# Side-chain replacements in a minibinder against a Microbacterium TfoX domain protein

The target is a TfoX N-terminal domain-containing protein from Microbacterium.

Target sequence: MAESGLEEKRMFGTRAFLLNGRILVGTRKAGVLLVRVSEERGTELLTEPGVSVAVMGKKSMGASWLDIDPAVIEADEELMFWVDAARESAAD

Starting minibinder sequence: SRKLLRKKIRKLLKKVKKTRKKLKKKGGGFSVEEKIDIVESDRADAFMIFADIPSKEIDEEGEELQEEIDEMIEEVEEEAEAEAAAANQ

Predicted structure:
């Protein structure tokens, strides 16, 4: 049985967690959670409080890259929601 | 794909080194805000390239690119802090 390709690395101010070479989630400055999803799923999730499209400088990263305000992640269950969303999008 | 990614990394590394020299030159003509914009643009480009690369596939040029960008960010942030500190005296 093949082992999971889970890894962690620091990339350009982000502490990224990757599955099979693709970023799932990361932590950015000020504790902001960066979440990679499909563009379609990202558009749906942007209606949630504390969720915005990630921006680096003046560059929007697109609806596949969501910044989640740490103020809306109070417990492990909320964090796991975002991790699961990333995993589900990666499985597609 | 790996060959293409390595080519993109090499190209961006050369660009970043030229930019870094330009930002360090006395009389370069950039405000701190302009320097931040330039650095953040390079950071965004590098992040998108590295988003799909497993750690073990990052070669020496890739690690150098990370280092150059991180150092450039740090230098611009130090300049911004110094400017803010001077304004508060």
């Amino acid at each position: 049985m093949a082992e999971s390709g889970l890894e962690e690395k620091r990339m350009f101010g982000t502490r990224a967690f990757l599955l099979n070479g693709r970023i799932l989630v990361g932590t950015r400055k000020a504790g902001v959670l960066l979440v990679r999803v499909s563009e379609e799923r990202g558009t749906e999730l942007l209606t949630e409080p504390g969720v915005s499209v990630a921006v680096m400088g003046k560059k929007s990263m697109g609806a596949s890259w969501l910044d989640i305000d740490p103020a809306v992640i109070e417990a492990d269950e909320e964090l796991m929601f975002w991790v699961d969303a990333a995993r589900e999008s990666a499985a597609d | 794909s790996r060959k293409l990614l390595r080519k993109k990394i090499r190209k961006l590394l050369k660009k970043v080194k030229k930019t870094r020299k330009k930002l360090k030159k006395k009389g370069g003509g950039f405000s701190v805000e302009e320097k931040i914009d330039i650095v953040e643009s390079d950071r965004a480009d590098a992040f998108m390239i590295f988003a799909d690369i497993p750690s073990k596939e990052i070669d020496e040029e890739g690690e150098e690119l990370q280092e150059e960008i991180d150092e450039m960010i740090e230098e611009v942030e130090e300049e911004a802090e110094a400017e803010a500190a001077a304004a508060n005296q």

All structures and outcomes here are computed predictions, with no affinity measurements behind them.

## Arg43Ala, Ala46Leu and Met48Leu

With Arg43Ala, Ala46Leu and Met48Leu together in the binder's second helix, predicted affinity is higher than for the starting design. Arg43 touches target Phe12 and Met56 and hydrogen-bonds to the Phe12 backbone, but also lies near the like charge of target Arg28. Alanine keeps only the Phe12 contact. Leu46 offers Phe12 a larger nonpolar surface, while Leu48 takes over methionine's contacts with target Met61 and Trp65. Binder Glu40 also gains a salt bridge to target Lys29.

Less repulsion and better burial of Phe12 are plausible causes, but this variant cannot separate them. It becomes the reference, the best design so far, on which the next replacement is made.

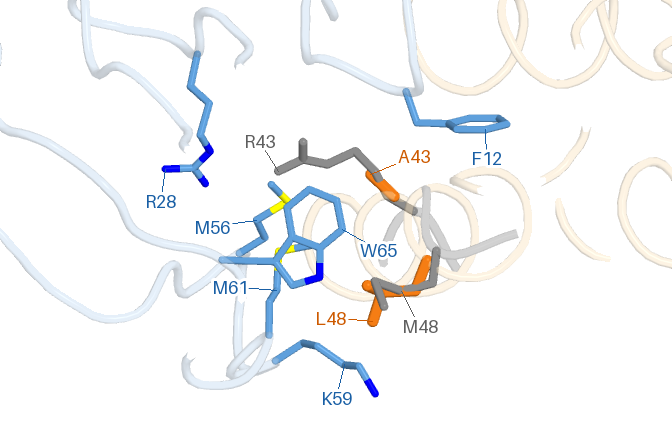
Arg43Ala and Met48Leu near target Phe12, Arg28, Met61 and Trp65, with old side chains gray, new ones orange and target residues blue. These views use one predicted model apiece and draw its polar contacts as dashes; the text goes by what most predictions agree on, which may be fewer bonds.

## Leu65Val

Leu65Val, in the binder's third helix, ranks lower than the reference. Leucine rests against target Phe12, whereas the shorter valine hardly reaches it, and binder Ala43 loses its contact with that ring too. New polar contacts elsewhere apparently cannot compensate for the thinner nonpolar cover. Leu65 stays.

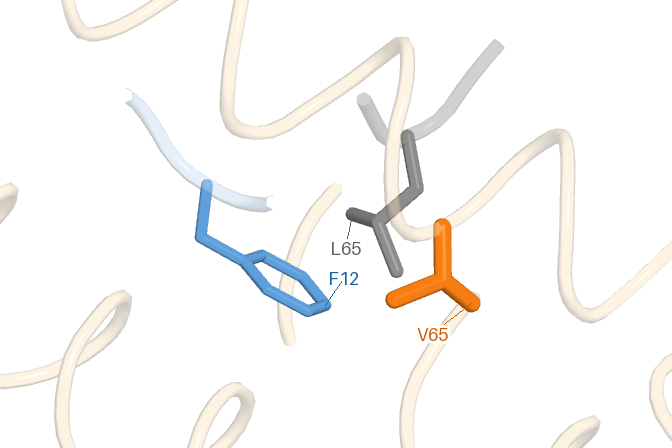
Leu65Val beside target Phe12.

## Ile73Leu

The modelled interface improves with Ile73Leu, also in the third helix. Both side chains only graze target Phe12 and Gly13, so the contacts do not explain the gain. Leucine generally suits a helix better than the beta-branched isoleucine, which may contribute. Leu73 joins the reference.

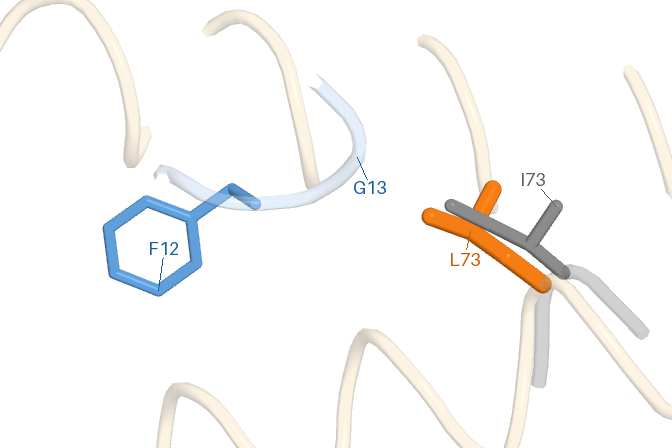
Ile73Leu near target Phe12 and Gly13.

## Gln66Asp

Gln66Asp, in the third helix, gives higher predicted affinity. Glutamine lies against target Arg10, Met11 and Phe12 and hydrogen-bonds to the Phe12 backbone. Aspartate keeps that bond and the Phe12 contact, and forms a salt bridge with Arg10. Nearby, binder Leu65 settles against Phe12 and binder Asp70 bonds to the backbone of target Gly13.

A shorter polar side chain may let the helix sit more snugly against this loop, so the gain need not come from charge. Asp66 is carried forward.

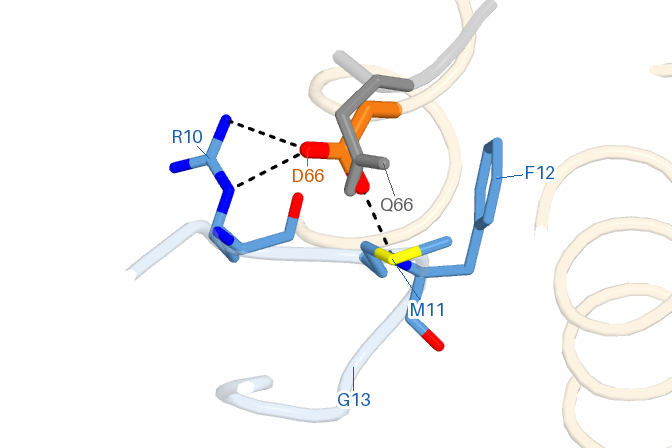
Gln66Asp with target Arg10, Met11, Phe12 and Gly13.

## Leu48Trp

With Leu48Trp, the modelled interface deteriorates sharply. Tryptophan retains leucine's contacts with target Met61 and Trp65, reaches target Met56 and hydrogen-bonds to its backbone. However, binder Asp37, Glu40 and Ser41 lose contacts with target Gly57 and Lys58. The bulky ring probably disturbs the fit of the second helix along that loop, so its added contacts come at a cost. Leu48 is retained.

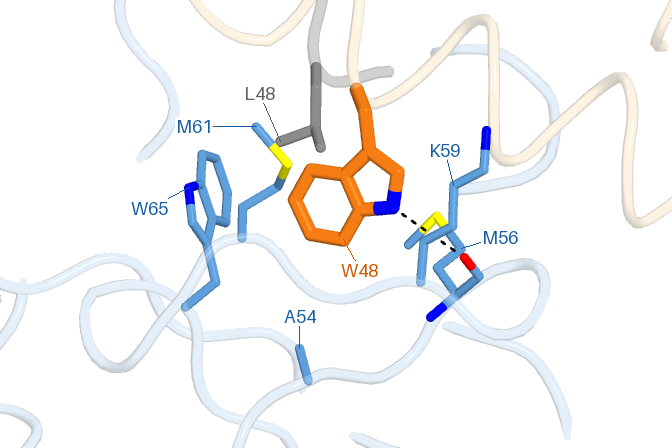
Leu48Trp among target Met56, Met61 and Trp65.

## Leu46Ala

Restoring the starting residue with Leu46Ala makes predicted affinity much lower. Alanine still touches target Phe12, but binder Leu65 loses its contact with the ring and Asp66 its backbone hydrogen bond, although other residues move in. Leucine seems to fill the space that organizes both helices around Phe12. This suggests that it contributed to the first variant's gain, and it remains in the reference.

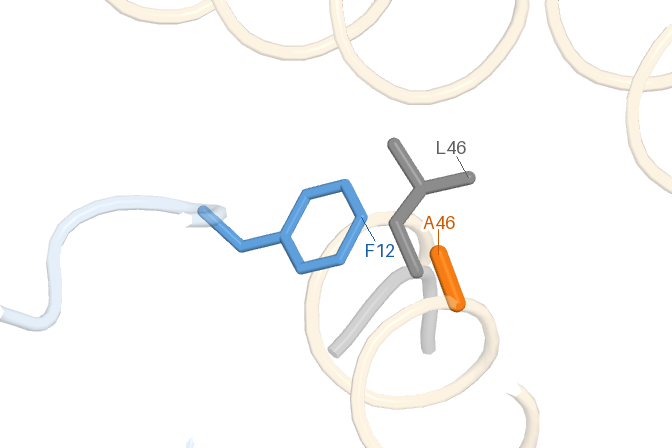
Leu46Ala next to target Phe12.

## Ala44Val

Ala44Val, in the second helix, ranks far lower. Alanine sits against target Met56 and Lys59. Valine adds target Met61, but binder Ser41 loses its hydrogen bond to the backbone of target Lys58. The helix probably approaches this loop too closely to accept a branched side chain, and valine is also a poorer helix former. Ala44 is kept.

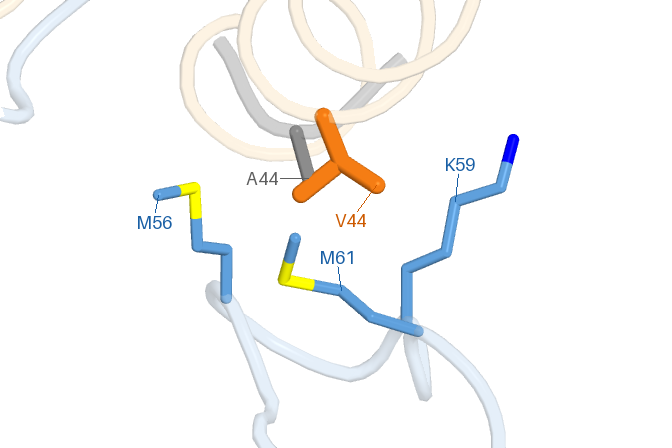
Ala44Val facing target Met56, Lys59 and Met61.

## Asp66Asn

Asp66Asn leaves predicted affinity essentially unchanged. Asparagine gives up the salt bridge to target Arg10 and bonds to that residue's backbone instead, while preserving the contact and backbone hydrogen bond with Phe12. Short length and hydrogen bonding thus appear to matter more here than negative charge. The reference keeps Asp66.

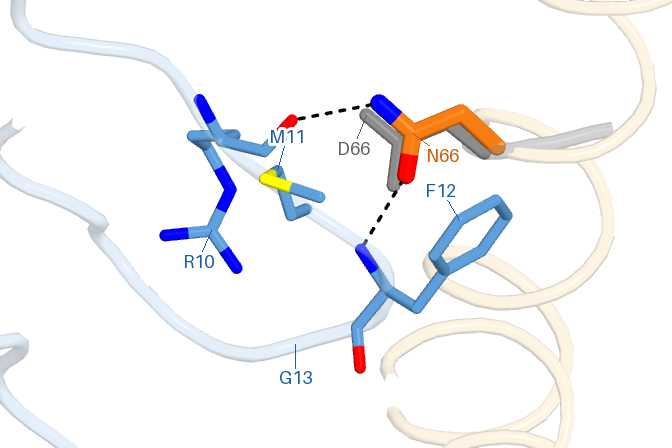
Asp66Asn alongside target Arg10, Met11, Phe12 and Gly13.

## Leu73Ser

The modelled interface deteriorates with Leu73Ser. Leucine's glancing contacts with target Phe12 and Gly13 give way to an equally faint one with target Lys29, and binder Asp70 loses its bond to the Gly13 backbone. Serine is small and favors helices less, so leucine may act indirectly by steadying this part of the binder. Leu73 stays.

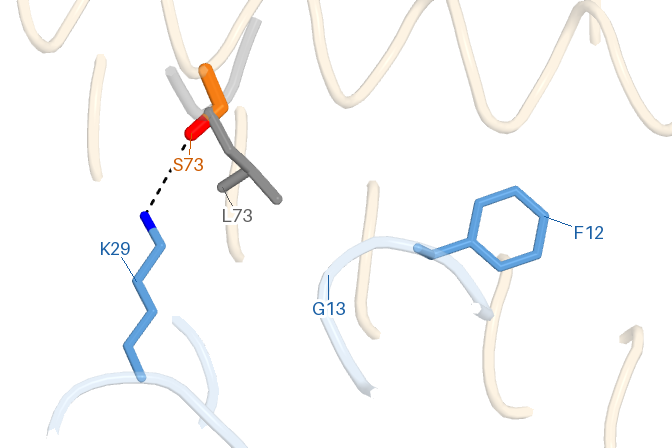
Leu73Ser near target Phe12, Gly13 and Lys29.

## Phe47Lys

Phe47Lys, in the second helix, ranks far below the reference. Phenylalanine occupies a largely nonpolar pocket formed by target Met11, Thr14, Ile23, Leu34, Met61 and Trp65. With lysine, the complex cannot be placed reliably, so its contacts are unknown. The likely problem is that a flexible, charged chain cannot replace an aromatic anchor in such surroundings. Phe47 is retained.

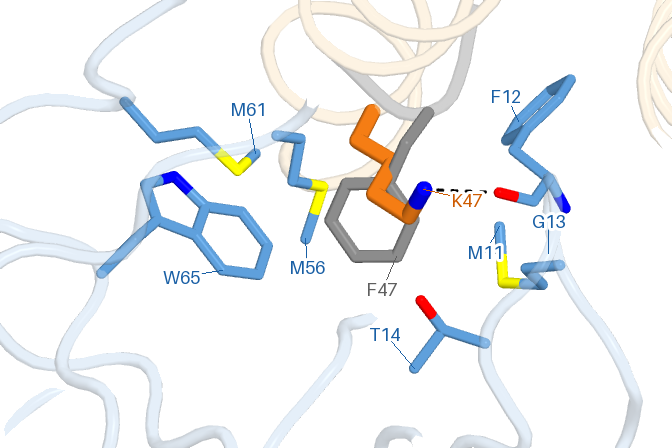
Phe47Lys with target Met11, Thr14, Met61 and Trp65.

## Glu40Phe

Predicted affinity is lower for Glu40Phe, in the second helix. Glutamate forms a salt bridge with target Lys29 and a hydrogen bond to the backbone of target Gly57. Phenylalanine can make neither and leans on target Met56 instead. That nonpolar contact appears to be a poor exchange for the polar links, and Glu40 remains.

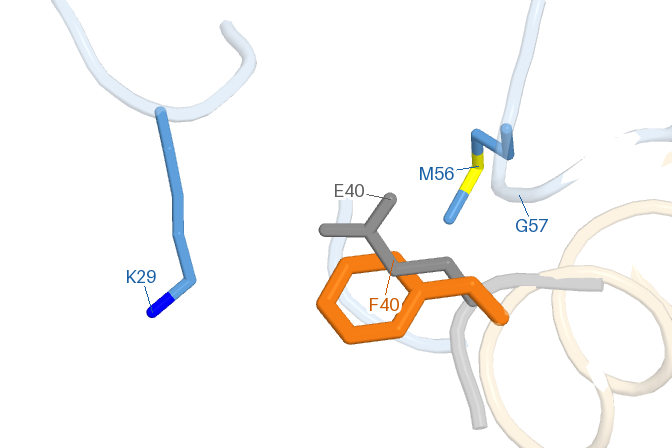
Glu40Phe near target Lys29, Met56 and Gly57.

## Glu40Asp, Leu46Phe and Phe47Pro

Combining Glu40Asp, Leu46Phe and Phe47Pro makes the modelled interface deteriorate greatly. The binder adopts a different pose, in which Asp40 and Phe46 have no lasting contact with the target and Pro47 only brushes target Met11. Proline removes the aromatic anchor and tends to break helices, making it a natural suspect, but the blame cannot be assigned to one replacement. None is adopted.

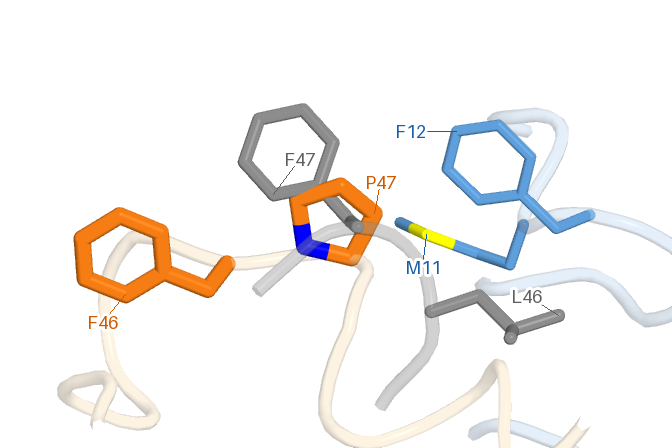
Phe47Pro and Leu46Phe near target Met11 and Phe12, with the old binder laid onto the new pose.

## Asp66Leu

Asp66Leu ranks much lower. Leucine still touches target Phe12, but forms neither the backbone hydrogen bond nor the salt bridge with Arg10. Binder Phe47 also shifts away from target Met11 and Thr14. Since asparagine is tolerated here, the loss of hydrogen bonding is a likelier cause than the loss of charge. Asp66 stays.

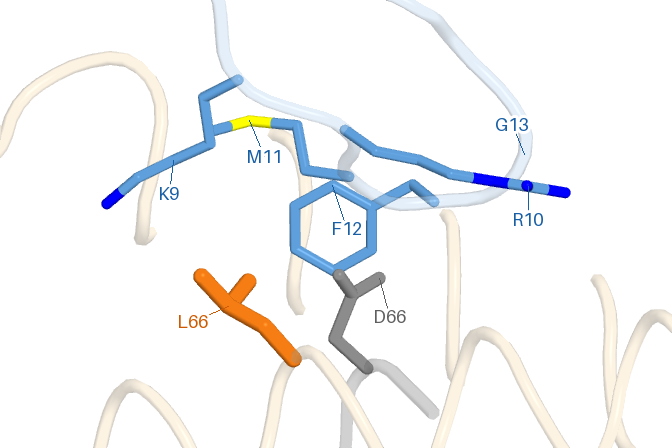
Asp66Leu beside target Arg10, Met11, Phe12 and Gly13.

## Asp52Asn

Asp52Asn, in the binder loop after the second helix, lowers predicted affinity. The salt bridge to target Arg36 becomes a neutral hydrogen bond, and binder Leu65 loses contact with target Phe12. The same chemical swap is harmless at position 66, but here the charge itself seems useful. The reference retains Asp52.

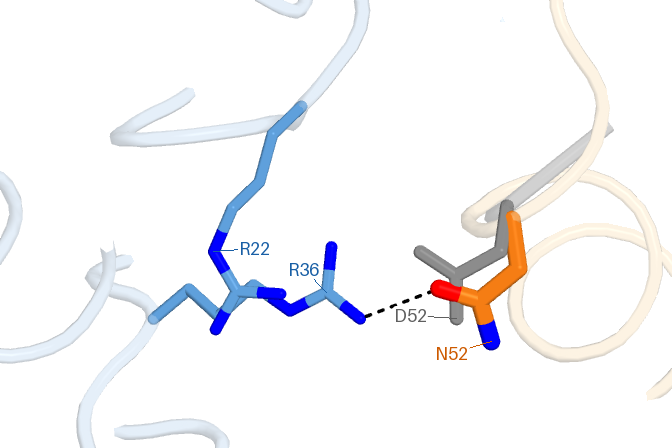
Asp52Asn with target Arg22 and Arg36.

## Asp45Gln

Asp45Gln, in the second helix, ranks about level with the reference. Aspartate's salt bridge to target Lys59 disappears, and glutamine finds no regular partner. This ion pair apparently adds little, perhaps because water competes for both charges. With nothing gained, Asp45 stays.

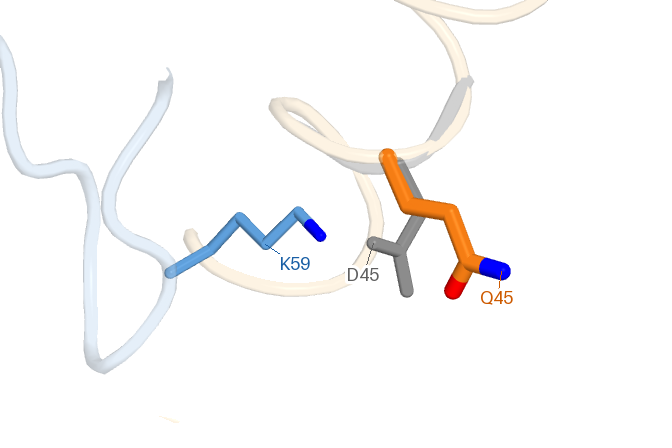
Asp45Gln near target Lys59.

## Asp70Glu

The modelled interface is about the same with Asp70Glu, in the third helix. Both acids lie against target Arg10, form a salt bridge with it and hydrogen-bond to the backbone of target Gly13. There seems to be room for the extra methylene, but no benefit from it. Asp70 is kept.

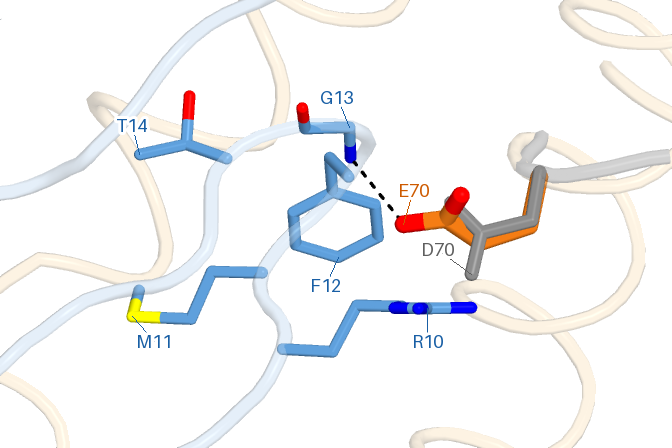
Asp70Glu along target Arg10 to Thr14.

## Glu40Asp

On its own, Glu40Asp gives lower predicted affinity. Aspartate only skims target Met56 and Gly57, losing glutamate's salt bridge to Lys29 and its bond to the Gly57 backbone. Binder Asp70 also loses its bond to target Gly13. Taken with the phenylalanine variant, this suggests that position 40 needs reach as well as a polar tip. Glu40 stays.

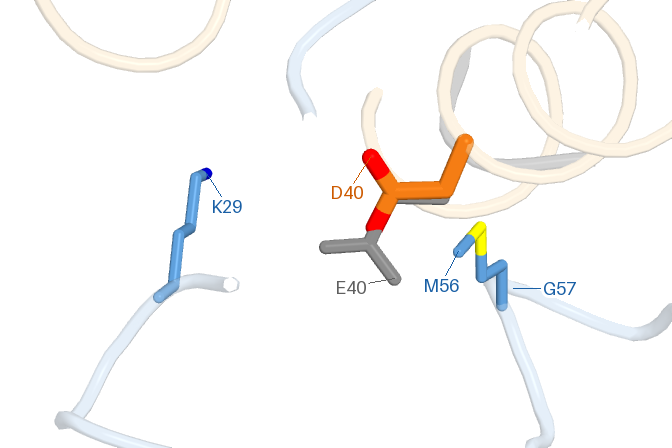
Glu40Asp with target Lys29, Met56 and Gly57.

## Asp45Glu, Leu48Pro and Glu63Lys

The combination of Asp45Glu, Leu48Pro and Glu63Lys ranks far lower. Glu45 loses the salt bridge and scarcely meets target Lys59, while Pro48 keeps target Met61 but loses Trp65. Position 63, in the third helix, makes no persistent target contact with either residue. Binder Ser41, Leu65 and Asp70 also lose interactions.

Because the Lys59 bridge appears dispensable, distortion of the helix by proline is a plausible cause, although no variant isolates it. The reference is unchanged.

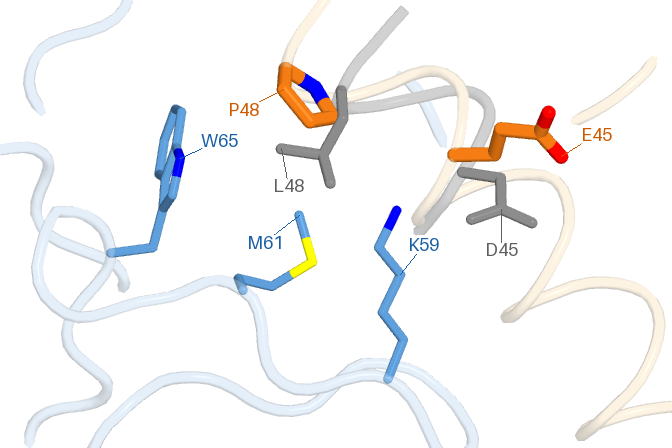
Leu48Pro and Asp45Glu near target Lys59, Met61 and Trp65.

## Leu46Ile

Predicted affinity is much lower with Leu46Ile. Both isomers touch target Phe12, and the contacts offer no explanation for the difference. Branching next to the backbone may fit poorly between helix and ring. As alanine also fares badly, both size and shape seem to count, and Leu46 is retained.

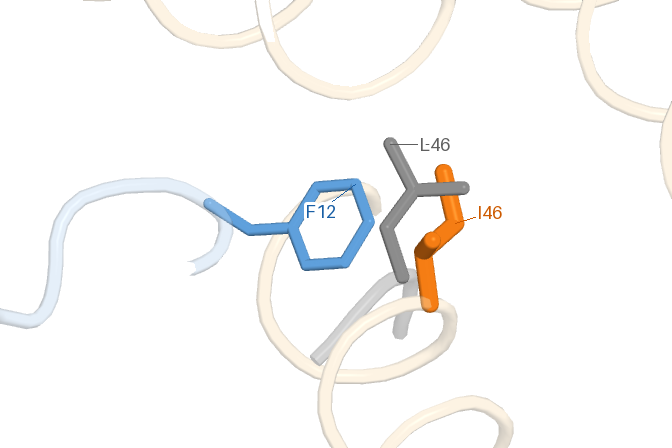
Leu46Ile against target Phe12.

## The final design

The best design carries Arg43Ala, Ala46Leu, Met48Leu, Gln66Asp and Ile73Leu. It ranks far higher than the starting design, and its interface is predicted with confidence.

Final sequence: SRKLLRKKIRKLLKKVKKTRKKLKKKGGGFSVEEKIDIVESDAADLFLIFADIPSKEIDEEGEELDEEIDEMLEEVEEEAEAEAAAANQ

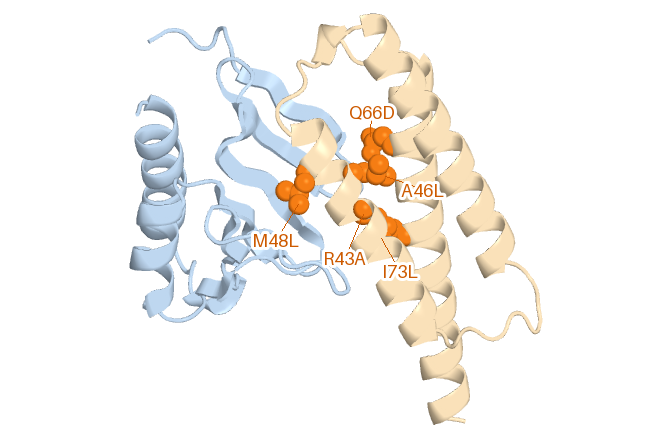
The final complex, with the target pale blue, the binder pale orange and side chains that differ from the start shown as orange spheres.

## What this target wants from a binder

The predictions favor an interface built on two nonpolar features. Binder Phe47 fills the pocket lined by target Met11, Ile23, Leu34, Met61 and Trp65, with Leu48 alongside. Target Phe12 is in turn surrounded by binder Ala43, Leu46, Phe50, Leu65 and Ile69. Leucine is preferred at 46 and 65, and at the peripheral position 73, while small alanine suits position 44.

Around this core, the models favor a short hydrogen-bonding residue, aspartate or asparagine, at 66, a glutamate at 40 to reach target Lys29 and Gly57, and aspartate at 52 opposite target Arg36. Either acid serves at 70, and the charge at 45 appears optional.

The predictions argue against lysine in the Phe47 pocket, tryptophan at 48, nonpolar residues at 40 or 66, and beta-branched residues at 44, 46, 65 or 73. Proline in the second helix also looks risky, although it appears only together with other replacements.